Shaping a minibinder for Lmo0101

A phenylalanine sits amid leucines on a helix of Lmo0101, a protein from Listeriaceae, where a helical minibinder of 93 residues is modelled to dock. All the structures and outcomes here come from computation, and none has been measured in a laboratory.

Target sequence: MKKLNELSKSDLLLIFQALSDPIRLDIFLCLLKSKEKRFSGTTYNISKSTMSHHIKLLKEAKLINLRKEGTTHIYSVNQELVSLISHFFEECGEKDE

Starting binder sequence: SKEEIKELIKAAEKFAKAAVKNIEKYLKSGNVEEAIEYIKALSLGKNVLEEIIAEDEGELSEEEIEAMENLIKEFTRTIKKFRKKVKEKAKSQ

The binder's first helix lies along target Phe16 and its neighbours, from Lys9 to Asp26, while its second reaches Ile85, Phe88 and Phe89. Each candidate makes one swap in the binder and is compared with the running best, initially the starting design.

Lys80Arg alters a third-helix residue with no steady target contact: keep, cut, or indifferent? Indifferent; predicted binding is flat, and the lysine stays. Arginine finds no lasting partner either, so trading one positive charge for another probably matters little here.

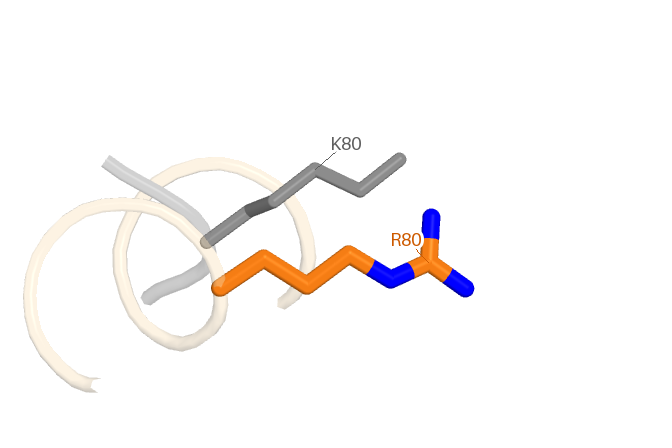
Lys80Arg, with no target residue near enough to draw; close-ups show the old side chain in gray, the new in orange and target residues in blue. Each close-up shows one of several predicted models, with close polar atoms joined by dashes; a bond that most other predictions lack is treated as absent in the text.

Binder Ala11, in the first helix, rests against target Phe16 and Gln17. What is Ala11Thr likely to do to binding? Likely diminish it greatly, so it is dropped. Threonine keeps those contacts and adds target Leu13, while binder Ile5 leaves target Lys9. Its branch next to the backbone may fit this stretch of helix poorly.

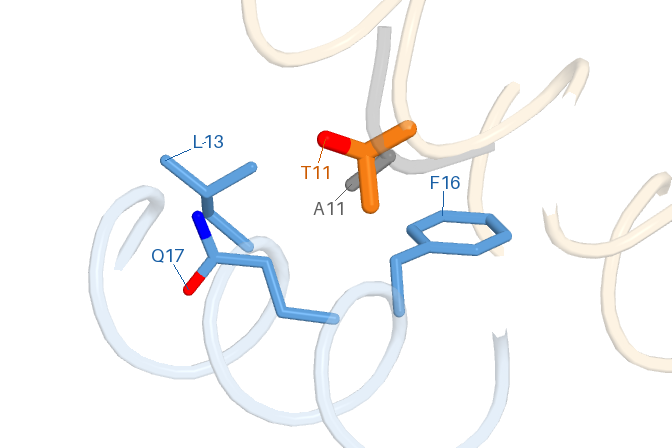
Ala11Thr with target Leu13, Phe16 and Gln17.

Should we expect Val48Ala, at a second-helix residue touching target Leu12, Phe16 and Phe88, to leave binding intact or change it? Leave it about intact, by prediction, and valine stays. Alanine reaches only Leu12, which suggests that valine's contacts with the two rings contribute little.

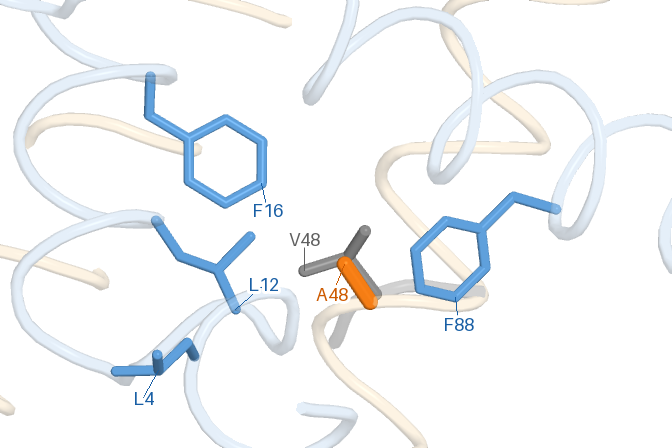
Val48Ala with target Leu4, Leu12, Phe16 and Phe88.

Binder Asn22, in the first helix, touches target Pro22 and hydrogen-bonds to its backbone. Is Asn22Ile one to keep, cut, or shrug at? Cut; predicted binding worsens. Isoleucine touches Pro22 and target Leu25 but cannot make the hydrogen bond, and the added greasy contact apparently fails to compensate.

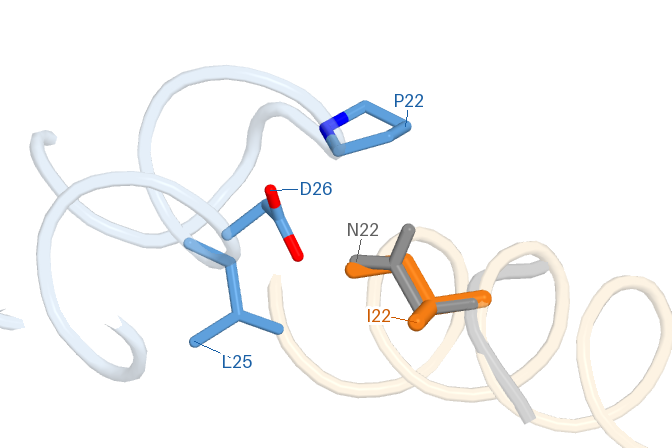
Asn22Ile with target Pro22, Leu25 and Asp26.

What is Phe15His likely to do to binding, given that this first-helix ring lies against target Phe16, Leu19 and Leu25? Likely weaken it sharply, so phenylalanine remains. Histidine keeps those neighbours and hydrogen-bonds to the Leu19 backbone, but binder Leu49 and Ile52 lose touch with target Phe16 and Leu12, respectively. A smaller, polar ring probably suits this oily patch poorly.

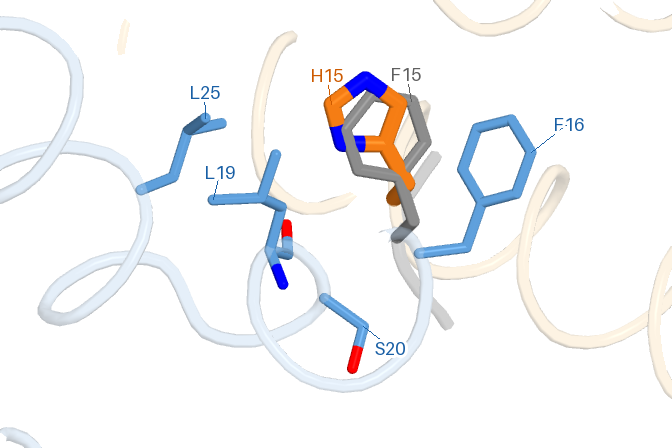
Phe15His with target Phe16, Leu19, Ser20 and Leu25.

Should Asn22Phe, replacing the binder amide that hydrogen-bonds to target Pro22, leave binding intact or change it? Change it, much for the worse in the model, and it is discarded. The ring touches Pro22 without the bond, and binder Ala18 and Lys21 lose contacts along target Ser20 to Pro22. As with isoleucine, the missing bond may hurt, with extra bulk perhaps prying the helix away.

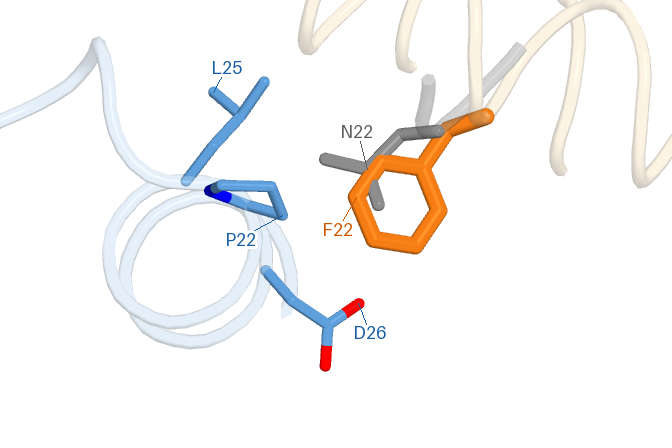
Asn22Phe with target Pro22, Leu25 and Asp26.

Binder Tyr38, in the second helix, lies against target Leu25, Asp26 and Leu29 and hydrogen-bonds to Asp26. What is the call on Tyr38Asn? Keep; predicted binding improves, making this the running best. Asparagine only grazes the leucines, but binder Ala41 now meets Leu29, and the backbones of binder Ala11 and Phe15 hydrogen-bond to target Ser20. Removing the large ring may let both helices settle closer.

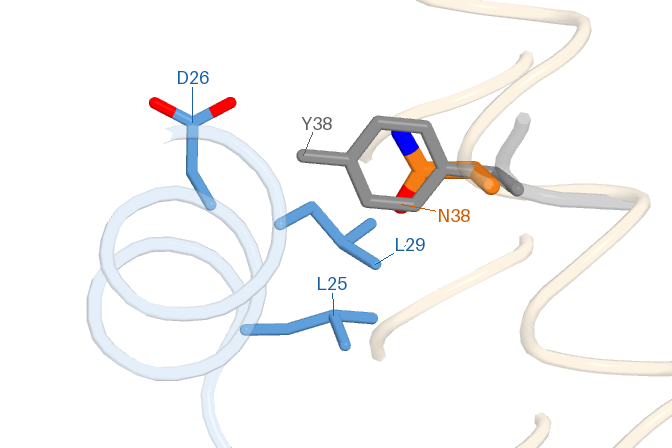
Tyr38Asn with target Leu25, Asp26 and Leu29.

What is Ala11Glu likely to do to binding, with that binder alanine now bonded to target Ser20 as well as touching Phe16 and Gln17? Likely next to nothing, so alanine stays. Glutamate touches target Leu13, Phe16 and Gln17, though the new bonds to Ser20 vanish. Threonine's trouble may therefore have been shape more than size, although it was tried in a design that still had Tyr38.

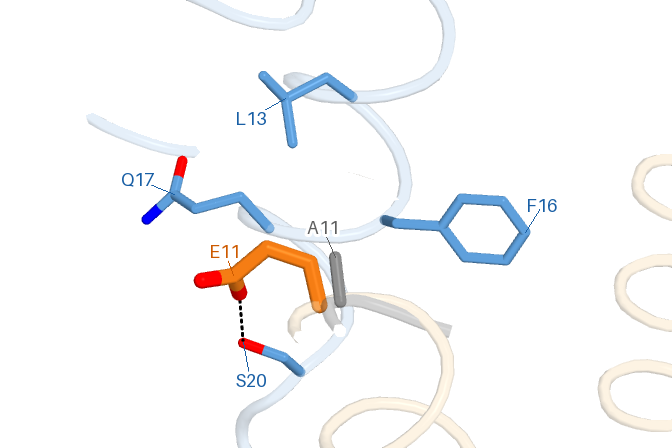
Ala11Glu with target Leu13, Phe16, Gln17 and Ser20.

Binder Val48 now touches target Leu4, Leu12 and Phe16. Should we expect Val48Lys to preserve binding or change it? Preserve it, the prediction says, and the swap is set aside. Lysine lies along target Leu12 and Ile85 and hydrogen-bonds to the Leu84 backbone. With alanine also tolerated, this position seems undemanding.

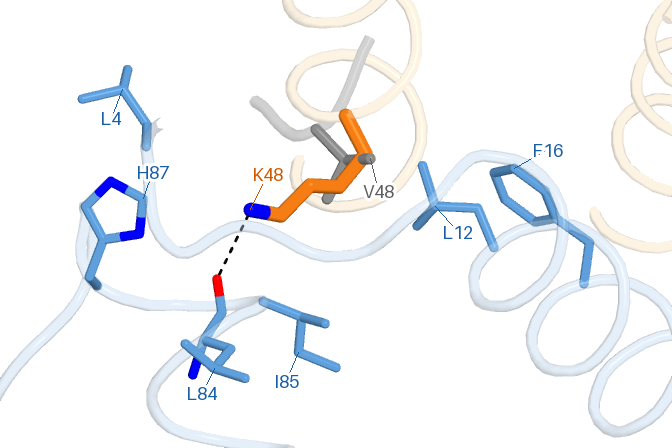
Val48Lys with target Leu4, Leu12, Phe16, Leu84, Ile85 and His87.

Keep, cut, or indifferent on Lys40Arg, where the second-helix lysine leans on target Phe89? Indifferent; computed binding hardly moves, and lysine is retained. Arginine leans on the same ring, presumably because either long, positive side chain can serve.

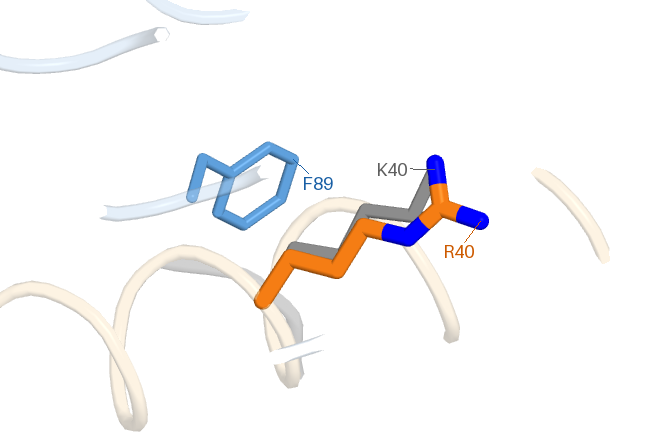
Lys40Arg with target Phe89.

Binder Ala18, in the first helix, nestles against target Ser20, Asp21 and Pro22. What is Ala18Ile likely to do to binding? Likely reduce it severely, so it is rejected. Isoleucine has the same neighbours, but binder Phe15 leaves target Leu25, and binder Glu4 loses target Lys9 and its hydrogen bond to Ser10. The bulkier branched group probably wedges the helix out of place.

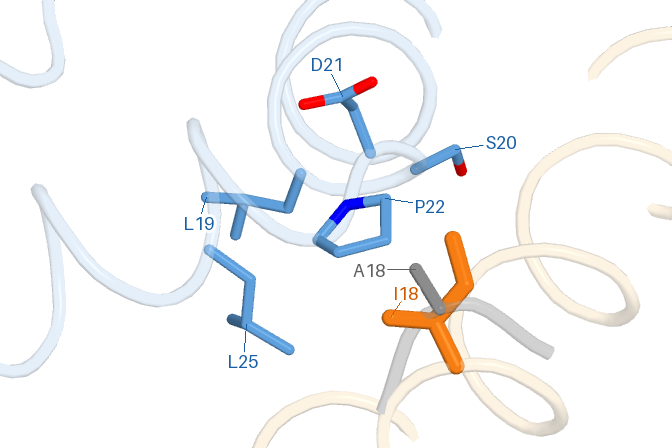
Ala18Ile with target Leu19, Ser20, Asp21, Pro22 and Leu25.

Should Glu37Leu, at a second-helix residue touching target Lys33, leave binding intact or change it? Leave it roughly intact, as modelled, so glutamate stays. Leucine adds target Leu29 and Phe89, while binder Leu44 loses Ile85 and Phe89. The gains and losses may simply cancel.

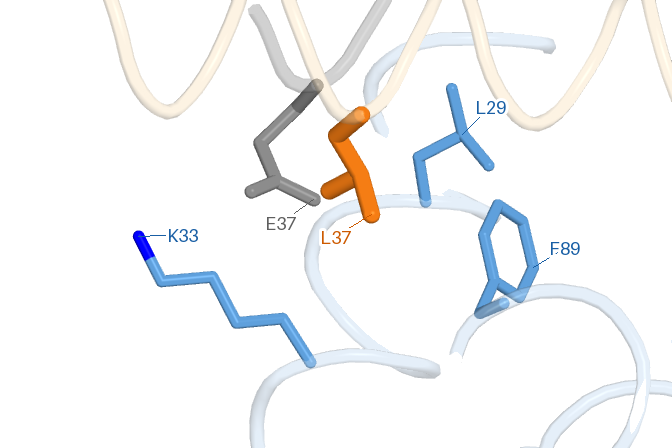
Glu37Leu with target Leu29, Lys33 and Phe89.

Binder Glu34, in the second helix, forms a salt bridge with target Lys33. What is the verdict on Glu34Gln? Indifferent; predicted binding is level, and the running best stands. Glutamine hydrogen-bonds to the same lysine, so a neutral polar partner appears sufficient.

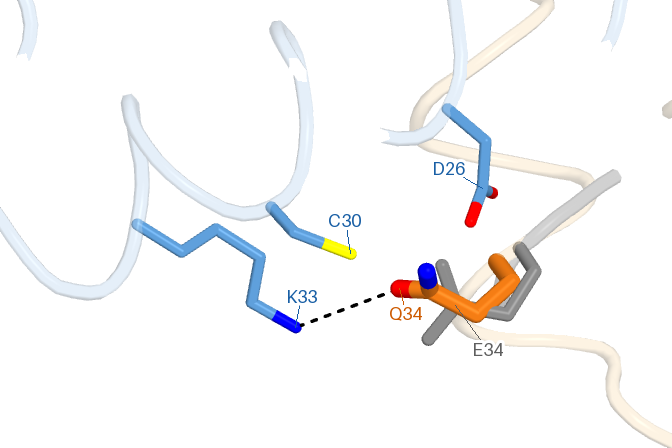
Glu34Gln with target Asp26, Cys30 and Lys33.

What is Ala18Ser likely to do to binding, at the binder alanine beside target Ser20, Asp21 and Pro22? Likely very little, and alanine is kept. Serine holds those contacts and hydrogen-bonds to the backbones of Ser20 and Asp21, for no clear gain. Set against isoleucine, this suggests that smallness matters more than polarity here.

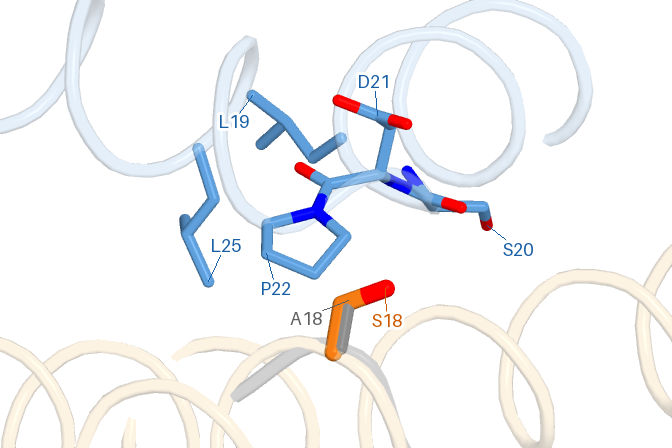
Ala18Ser with target Leu19, Ser20, Asp21, Pro22 and Leu25.

Binder Glu7, in the first helix, rests on target Leu13. Should we expect the charge reversal Glu7Lys to leave binding intact or change it? Leave it essentially intact, by computation, so it is not carried forward. Lysine also rests on Leu13, a contact that probably depends on the side chain's carbon stem more than its charged tip.

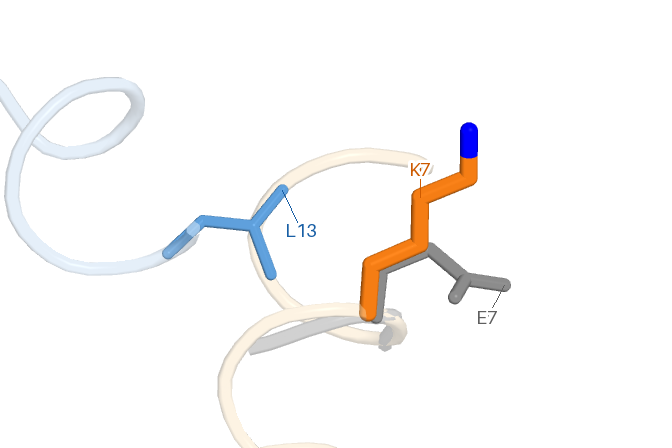
Glu7Lys with target Leu13.

Binder Leu44, in the second helix, meets target Ile85, Phe88 and Phe89. Is Leu44Phe a keep, a cut, or neither? Keep; predicted binding strengthens, and this becomes the running best. Phenylalanine holds those contacts, reaches target Ile15 and Phe16, and forms a backbone-to-backbone hydrogen bond with Phe88. Binder Asn47 and Glu51 gain target Lys2 and Val48 gains Phe88, though Leu49 leaves Phe16. The larger ring probably fills this aromatic hollow more fully.

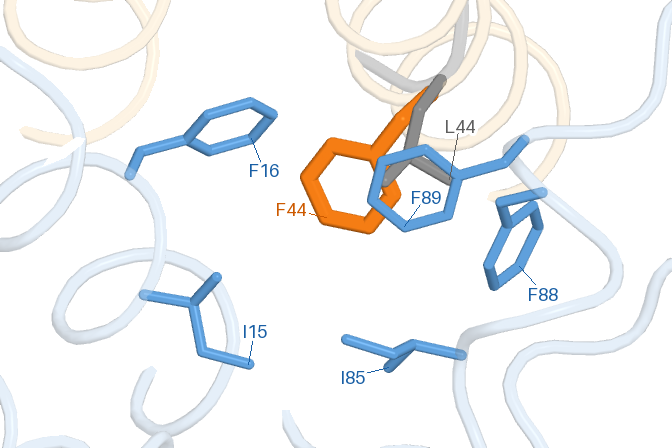
Leu44Phe with target Ile15, Phe16, Ile85, Phe88 and Phe89.

What is Lys46Arg likely to do to binding, when this second-helix lysine has no steady target partner? Likely nothing much, so lysine remains. Arginine merely brushes target Cys92, and binder Asn47 loses target Lys2. The position seems too peripheral to matter much.

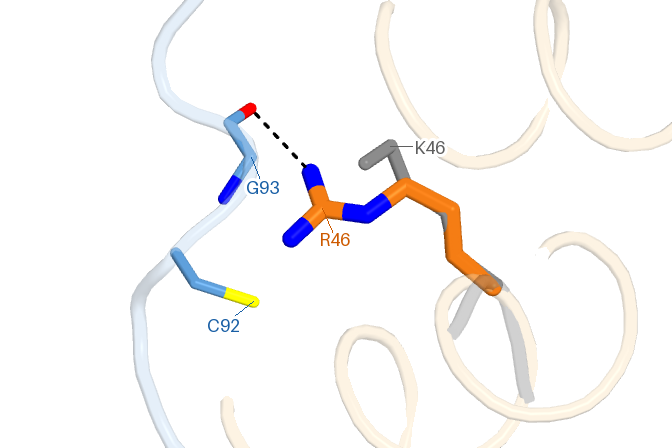
Lys46Arg with target Cys92 and Gly93.

The best design overall carries Tyr38Asn and Leu44Phe. Its predicted binding is far better than that of the starting design, and its interface is modelled with confidence.

Final binder sequence: SKEEIKELIKAAEKFAKAAVKNIEKYLKSGNVEEAIENIKALSFGKNVLEEIIAEDEGELSEEEIEAMENLIKEFTRTIKKFRKKVKEKAKSQ

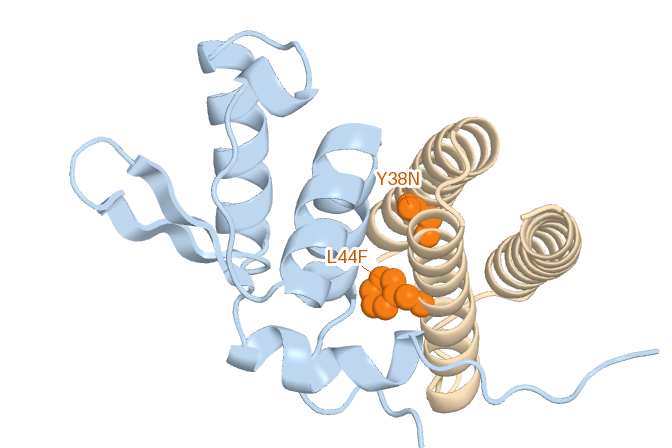
The whole final complex, with the target in pale blue, the binder in pale orange and the side chains that differ from the start as orange spheres.

The predictions favor an interface built around target Phe16, with phenylalanines at binder positions 15 and 44. The first covers target Leu19 and Leu25, where histidine fares badly, and the second fills the hollow lined by target Ile15, Ile85, Phe88 and Phe89. Binder Leu8 and Ala12 also touch Phe16 but go untested.

Along target Ser20 to Pro22, the models favor a close approach: alanine or serine at binder position 18, and a hydrogen-bonding asparagine at 22. Position 11 accepts alanine or glutamate, and position 38 does better with compact asparagine than with tyrosine. Binder positions 7, 34, 37, 40, 46, 48 and 80 tolerate the swaps tried without clear gain. The choices to avoid, by these predictions, are threonine at 11, a polar ring at 15, branched bulk at 18 and large hydrophobic side chains at 22.